# Substitutions in a nanobody against an antibiotic biosynthesis monooxygenase family protein

The target is an antibiotic biosynthesis monooxygenase family protein from Hyphomicrobiales.

Target sequence: MQCIAAKEQTREVATEVTVINKFAISPEAIDAFLAEFRAHRDLLAAQPGFLDGALYRKVDGPGRFTIVNLARWGSVEALRSARDALVRAYAARGEDPSSAYRRLGVEADLATYQALESY

Starting nanobody, numbered sequentially along the chain: EVQLVESGGGVVQPGGSLRLSCAASGSTLDPLAMAWYRQAPGKQRELVALILSNGRTESADSVKGRFTISRVNAKDTVYLQMNSLRPEDTALYYCYMIFRDGDFTEHYWGQGTLVTVSS

In silico complex, binder last:
């Protein structure tokens, strides 16, 4: 009862979302990719509304993606604001970090999800 | 491919005004950010002003109160209104835009339009 009430008071904001980004990266490019990705991730994770994240390397299976990142956000609005802040940082510096990813041949499957259920 | 086309540069007396414009061609996507940079002879390129997709703007301290960046919501067009121009504003002015490419961004530079403020 009290845990439910506290949870509802704490969660008065909007519904949580999870960003799941999948990357296909050649073995030769993985270290360079991870260096760039970690810098990008650190900027996003410092923004308001970031909850937590996890970075995975594939160890088995026929799927083509070698790296998967999950990032939980308190709301889609918080995620949008964080992405705007990152774009502002890149614009203010005149930097194009995506040129490194294109040069490395990285392919990506990018999407934002809302939990249907937990089990 | 996206191309940025600047216009509006020219020669103006100190205290005068100019309006620069930049339009993106080859894309129907709205930019995440649009900016103006400038480079005077012998100096490094510097940010003059930027505008985000949510309408938020920022400008360099040296131009605050004199220069205003704005965008056309229905088009990928950005303006820089330059008032109270000074000889030290003489530079090549570059349009800069950032577009979304999934979790990555694509960054584009114009070729520049020359502004000369002659005393």
């Amino acid at each position: 009862m009290q845990c439910i009430a506290a949870k509802e008071q704490t969660r008065e904001v909007a519904t949580e979302v999870t960003v799941i980004n999948k990357f296909a990266i050649s073995p030769e490019a993985i270290d360079a990719f991870l260096a760039e990705f970690r810098a990008h991730r650190d900027l996003l994770a410092a923004q308001p509304g970031f909850l937590d994240g996890a970075l995975y390397r594939k160890v088995d299976g026929p799927g083509r993606f070698t790296i998967v990142n999950l990032a939980r956000w308190g709301s889609v609005e918080a995620l949008r604001s964080a992405r705007d802040a990152l774009v502002r940082a890149y614009a203010a510096r005149g930097e194009d970090p995506s040129s490194a990813y294109r040069r490395l041949g990285v392919e990506a499957d990018l999407a934002t999800y809302q939990a249907l259920e937990s089990y | 491919e996206v191309q940025l086309v600047e216009s509006g540069g020219g020669v103006v007396q100190p205290g005068g005004s100019l309006r620069l414009s930049c339009a993106a061609s080859g894309s129907t996507l709205d930019p995440l950010a649009m900016a103006w940079y400038r480079q005077a002879p012998g100096k490094q390129r510097e940010l003059v002003a930027l505008i985000l997709s949510n309408g938020r703007t920022e400008s360099a301290d040296s131009v605050k109160g004199r220069f205003t960046i704005s965008r056309v919501n229905a088009k990928d067009t950005v303006y820089l209104q330059m008032n109270s121009l000074r000889p030290e504003d003489t530079a090549l002015y570059y349009c800069y835009m950032i577009f979304r490419d999934g979790d990555f961004t694509e960054h584009y530079w114009g070729q520049g339009t020359l502004v000369t403020v002659s005393s």

All structures and outcomes here come from computation, and none is measured in an experiment.

## 1. His107→Gln

The binder's His107 lies in CDR3, with unknown contacts because the starting design cannot be placed reliably on the target. Is the His107→Gln candidate predicted to bind more strongly?

Yes, far more strongly, and it becomes the parent, the design that receives the next substitution. Gln107 rests against target Glu95 and Asp96 and hydrogen-bonds to the Asp96 backbone. Its amide probably helps anchor CDR3 to this target loop.

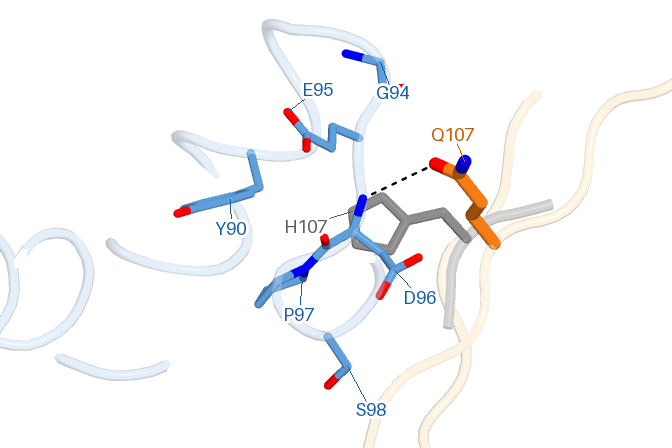
His107→Gln beside target Tyr90 and Gly94 through Ser98, with the old side chain gray, the new one orange and target residues blue. Dashes in these pictures mark polar contacts in a single prediction; the text follows the consensus of the predictions, so the two can differ.

## 2. Ala33→Leu

Ala33 in CDR1 only grazes target Val87 and Ala91. Which way does Ala33→Leu move predicted binding?

Sharply downward, so the parent stays. Leu33 presses against both residues, but binder Tyr37 loses hydrogen bonds to the target backbone at Ala92 and Gly94. The extra bulk seems to disturb the neighbouring framework's fit.

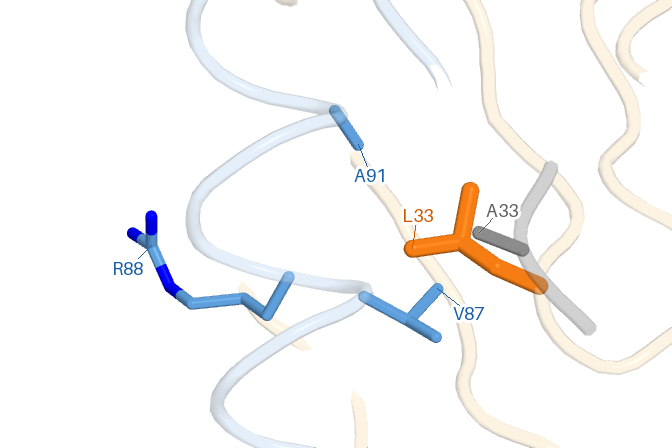
Ala33→Leu with target Val87, Arg88 and Ala91.

## 3. Leu52→Phe

Leu52 in CDR2 lies against target Arg88. Is the Leu52→Phe candidate expected to hold on more tightly?

Seemingly not; its modelled grip loosens greatly, and it is dropped. No dependable binding position emerges, perhaps because the rigid ring is too large here.

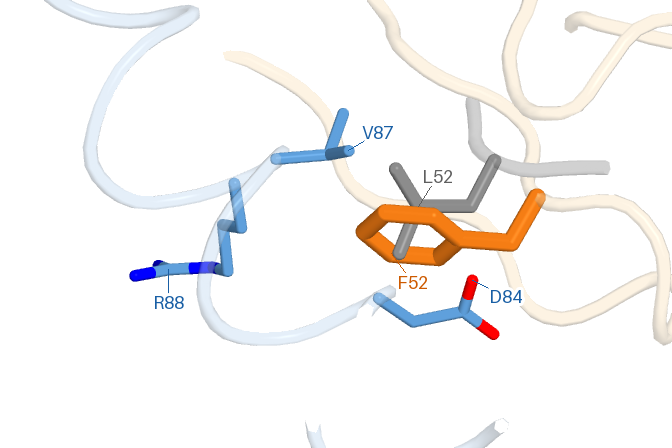
Leu52→Phe with target Asp84, Val87 and Arg88.

## 4. Leu52→Asp

Leu52→Asp puts a negative charge where the same CDR2 leucine meets target Arg88. Is this candidate predicted to be a stronger binder than the parent?

Yes, stronger, and it becomes the new parent. Asp52 keeps the contact and adds a salt bridge to target Arg88, while binder Glu58 loses its own bridge to that arginine. Position 52 may be the better place to pair with this charge.

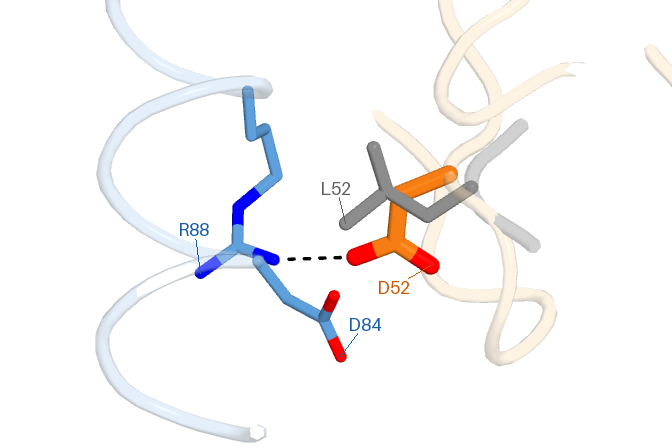
Leu52→Asp with target Asp84 and Arg88.

## 5. Thr105→Ser

Thr105 in CDR3 hydrogen-bonds to target Asp96 and Ser98 and nestles against Asp96 and Pro97. In which direction does Thr105→Ser shift computed binding?

Neither way appreciably, and the parent keeps threonine. Serine gives up the packing but retains hydrogen bonds to both partners, suggesting that the hydroxyl matters more than the methyl group.

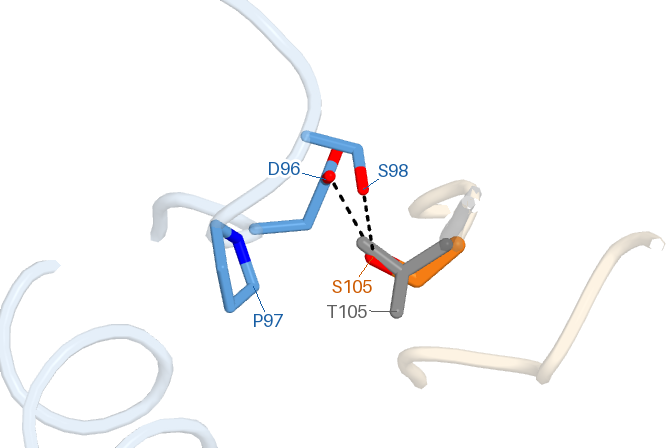
Thr105→Ser with target Asp96, Pro97 and Ser98.

## 6. Ile98→Tyr

Ile98 in CDR3 touches target Val87, Ala91 and Asp96. Does Ile98→Tyr tighten the modelled grip?

Seemingly not; the predicted hold is far looser, and isoleucine stays. The candidate has no reliable placement, possibly because tyrosine cannot fit where the target's helix meets its loop.

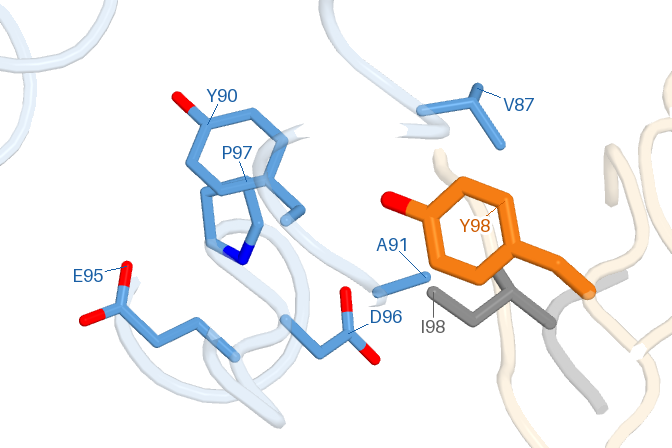
Ile98→Tyr with target Val87, Tyr90, Ala91 and Glu95 through Pro97.

## 7. Leu50→Ile

Leu50 in CDR2 sits on the target helix at Arg88, Ala91 and Ala92. Is the Leu50→Ile candidate expected to bind more strongly?

No, it is predicted to be weaker and is set aside. Ile50 touches the same residues, and binder Glu58 regains its salt bridge to target Arg88, so the contacts do not explain the decline.

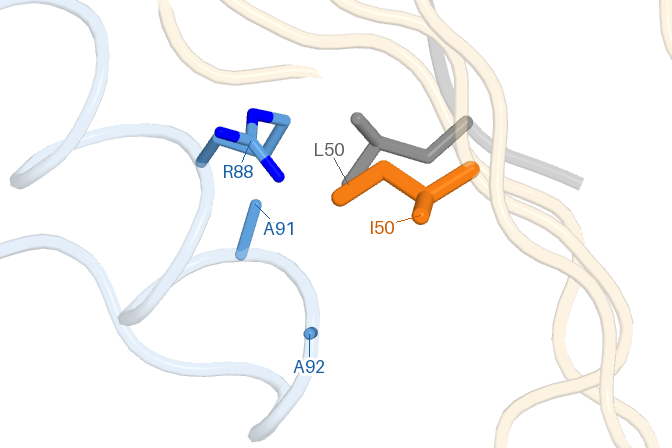
Leu50→Ile with target Arg88, Ala91 and Ala92.

## 8. Thr105→Val

Thr105→Val keeps the shape of this CDR3 residue but removes the hydroxyl that bonds to target Asp96 and Ser98. Which way does predicted binding go?

Steeply downward, leaving the parent unchanged. The modelled complex is too uncertain to give contacts. Since serine is tolerated, the missing hydroxyl is the likely cause.

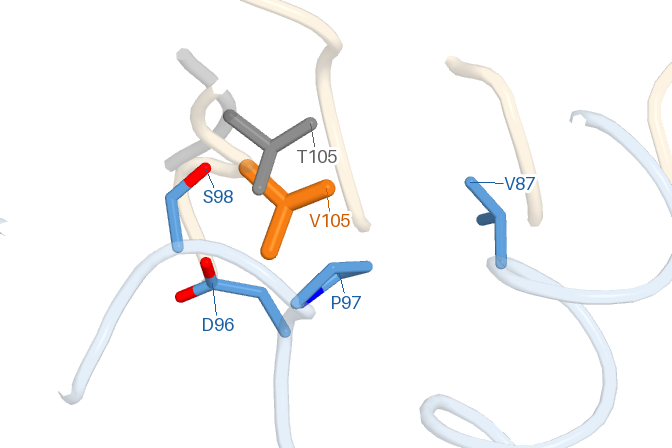
Thr105→Val laid onto the parent's pose, with target Val87, Asp96, Pro97 and Ser98.

## 9. Thr105→Pro

Binder Thr105 also uses its backbone to hydrogen-bond to target Ser98 and Arg102. Is the Thr105→Pro candidate predicted to hold on more tightly?

Seemingly not; its computed grip is much looser, and threonine remains. Pro105 makes no lasting target contact, the binder shifts, and its Asp101, Asp103 and Phe104 lose interactions. Proline lacks both a hydroxyl and a backbone NH, which probably unseats this stretch of CDR3.

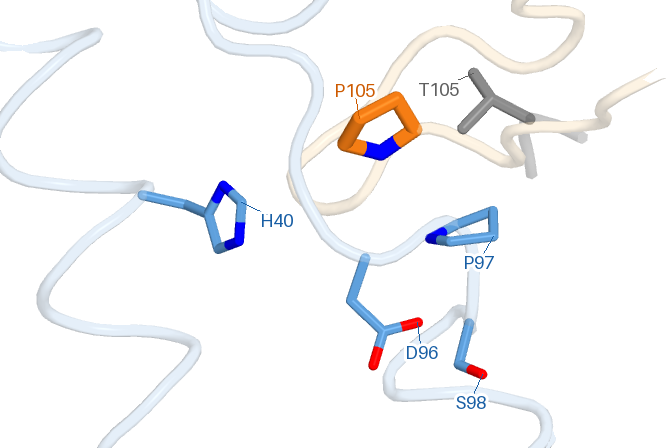
Thr105→Pro with target His40, Asp96, Pro97 and Ser98.

## 10. Glu106→Tyr

Glu106 in CDR3 forms a salt bridge with target Arg102. Does Glu106→Tyr make a stronger predicted binder?

Yes, the prediction is stronger, and this candidate becomes the parent. Tyr106 lies against target Arg102, which loses its bridges to both binder Glu106 and Asp101. An aromatic ring offers arginine a broad surface, which may be worth more here than charge pairing.

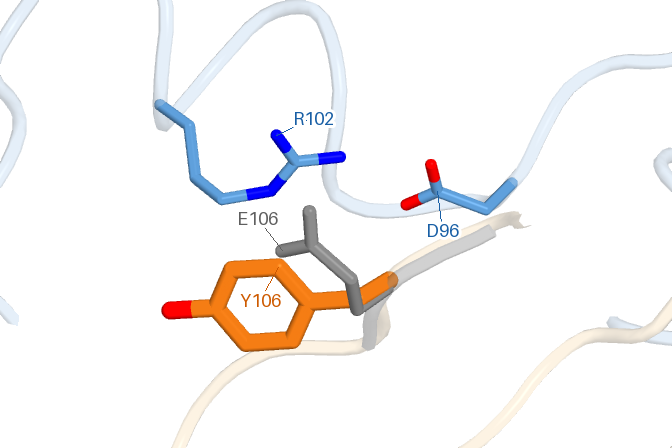
Glu106→Tyr with target Asp96 and Arg102.

## 11. Leu50→Tyr

In this parent, Leu50 of CDR2 contacts target Arg88 and Ala92. In which direction does Leu50→Tyr take modelled binding?

Far downward, so leucine is kept. Tyr50 reaches target Arg88 and Ala91, but the binder moves, and its Leu32 and Tyr37 lose contacts. The ring probably needs more room than the helix face allows.

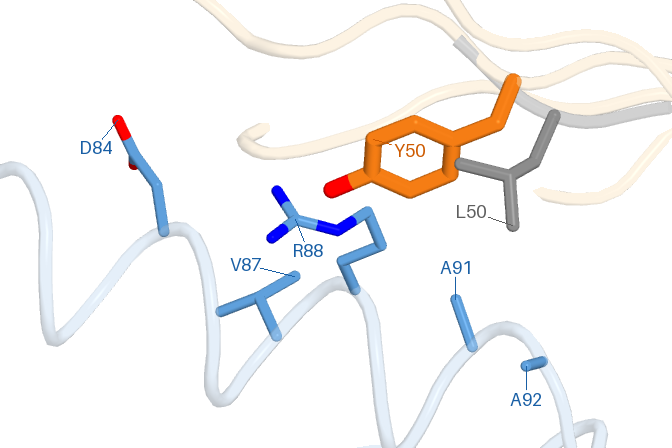
Leu50→Tyr with target Asp84, Val87, Arg88, Ala91 and Ala92.

## 12. Leu32→Met

Leu32 in CDR1 leans on target Val87. Is a tighter hold expected from Leu32→Met?

Seemingly not; the predicted grip slackens greatly, and the parent stands. No convincing bound arrangement appears, so contacts cannot explain why so mild a substitution costs so much.

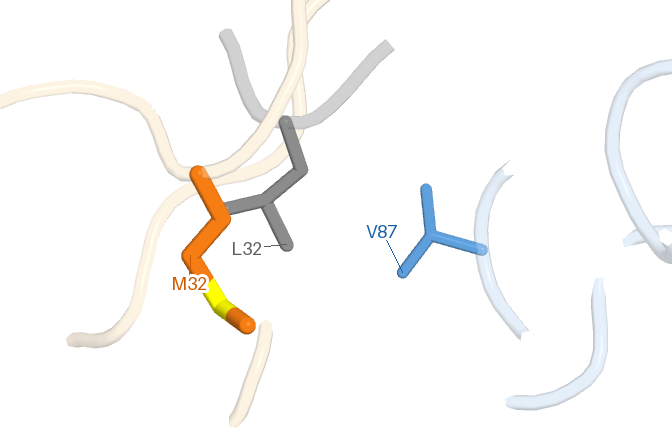
Leu32→Met with target Val87.

## 13. Glu58→Gln

Glu58 in CDR2 now just brushes target Ala92. Is the Glu58→Gln candidate computed to bind more strongly?

No, it is predicted to be about equivalent and is not carried forward. Gln58 makes the same glancing contact. With binder Asp52 paired to target Arg88, the charge at position 58 appears dispensable.

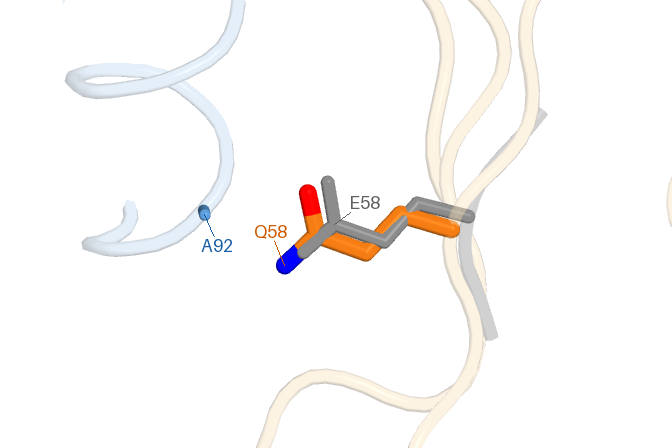
Glu58→Gln with target Ala92.

## 14. Tyr96→Arg

Tyr96 in CDR3 covers target Ala91 and Gly94 and hydrogen-bonds to the Glu95 backbone. Which way does Tyr96→Arg send predicted binding?

Strongly downward, and tyrosine stays. The candidate cannot be positioned with confidence. Although acidic target residues lie nearby, a flexible, positive side chain is probably a poor replacement for the flat ring.

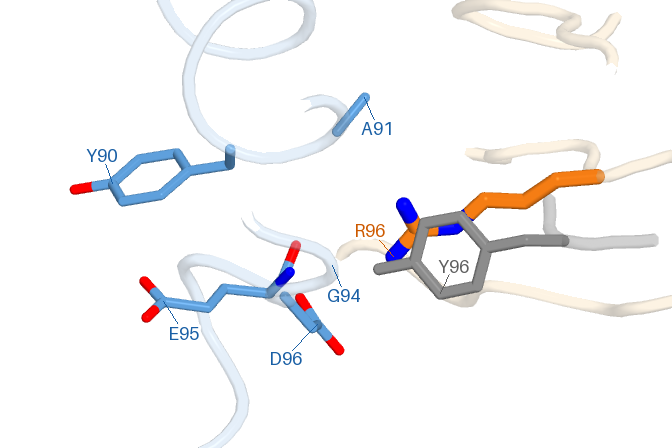
Tyr96→Arg with target Tyr90, Ala91, Gly94, Glu95 and Asp96.

## 15. Ile98→Arg

Ile98→Arg places a positive charge where CDR3 meets target Val87, Ala91 and Asp96. Does the modelled candidate hold on more tightly?

Seemingly not; its predicted hold is far weaker, and it is discarded. As with tyrosine here, no trustworthy complex results, suggesting that this largely nonpolar spot needs a compact hydrophobic residue.

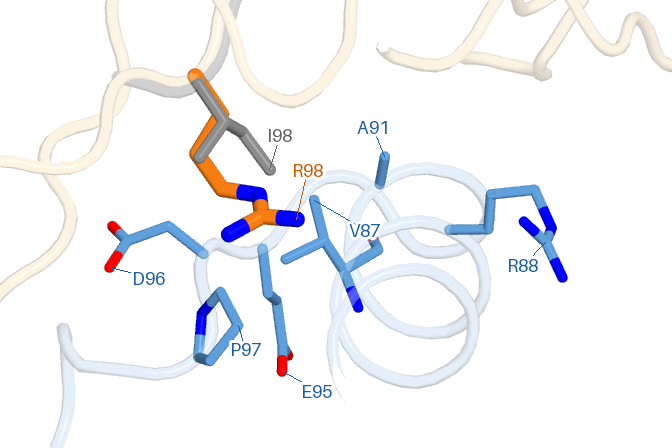
Ile98→Arg laid onto the parent's pose, with target Val87, Arg88, Ala91 and Glu95 through Pro97.

## 16. Asp52→Glu

Asp52 in CDR2 forms a salt bridge with target Arg88, and Asp52→Glu lengthens it by one carbon. Is the candidate predicted to be stronger?

No, its expected binding is far weaker, and aspartate is retained. Its position on the target becomes uncertain. Charge alone is apparently not enough, and the longer chain may misplace the carboxylate.

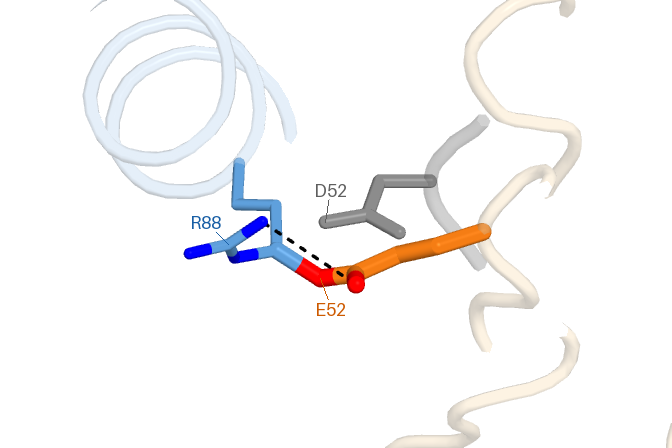
Asp52→Glu with target Arg88.

## 17. Phe104→Gln

Phe104 in CDR3 nests among target Ser98, Tyr101, Arg102, Val106 and Ala108. In which direction does Phe104→Gln move computed binding?

Downward, so the parent keeps phenylalanine. Gln104 gains a hydrogen bond to target Arg102 and still touches Ser98, but loses Tyr101, Val106 and Ala108. The new bond probably cannot repay the lost hydrophobic contact.

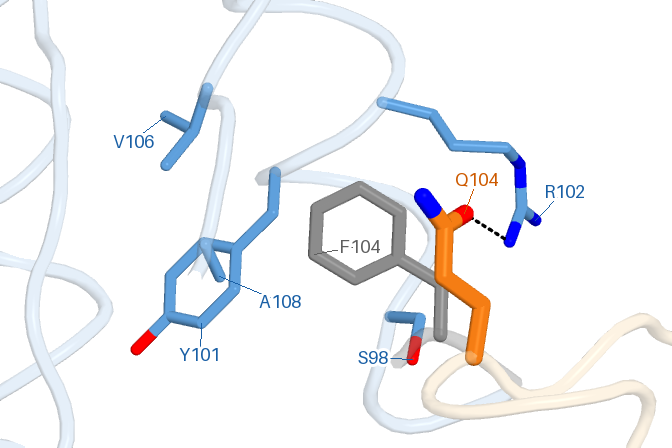
Phe104→Gln with target Ser98, Tyr101, Arg102, Val106 and Ala108.

## 18. Ala33→Phe

Ala33→Phe adds a ring where CDR1 lightly meets target Val87 and Ala91. Is the grip expected to tighten?

Seemingly not; it loosens greatly in the prediction, and alanine stays. Phe33 contacts target Val87, Arg88 and Ala91, but binder Leu32 and Tyr37 lose interactions, and binder Asp52 nears the like-charged target Asp84. As with leucine, bulk here appears to disrupt the surrounding fit.

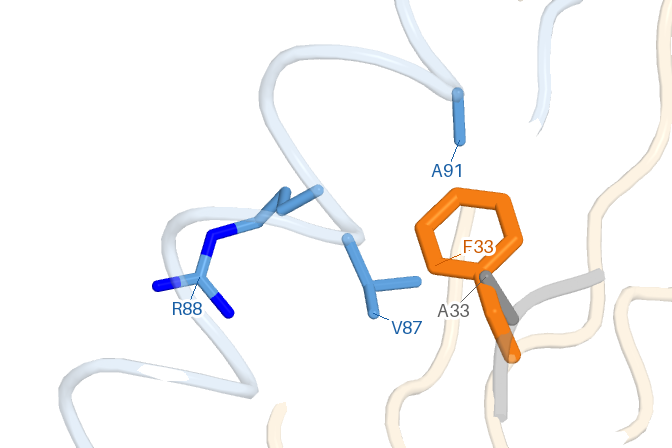
Ala33→Phe with target Val87, Arg88 and Ala91.

## What does this target want from a binder?

The best design carries Leu52→Asp, Glu106→Tyr and His107→Gln. It has a confidently modelled interface and is predicted to bind far better than the start.

Final sequence: EVQLVESGGGVVQPGGSLRLSCAASGSTLDPLAMAWYRQAPGKQRELVALIDSNGRTESADSVKGRFTISRVNAKDTVYLQMNSLRPEDTALYYCYMIFRDGDFTYQYWGQGTLVTVSS

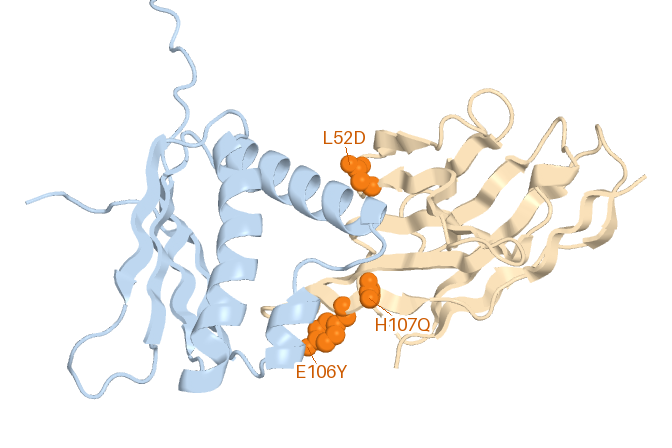
The whole final complex, with the target pale blue, the binder pale orange and side chains that differ from the start as orange spheres.

Along the target from Glu95 to Leu110, the predictions favor a CDR3 that combines hydrogen bonds with aromatic packing. That means glutamine at binder position 107 for the target's Asp96 backbone and a small hydroxyl residue at 105, either threonine or serine. Aromatic rings at binder positions 104 and 106 lie against target Arg102.

Around the target helix from Val87 to Ala92, they favor a close, mostly hydrophobic fit from binder Leu32, Leu50, Tyr96 and Ile98, with a small residue at 33 and a short acid at 52 for target Arg88. The framework's Tyr37, Leu47 and Trp109 also make contact, though no candidate tests them.

The predictions argue against extra bulk at binder positions 33, 50 and 98, phenylalanine or glutamate at 52, and losing the hydroxyl at 105 or the rings at 96 and 104. Even Leu32→Met and Leu50→Ile lower predicted binding, so side-chain shape appears to matter alongside chemistry.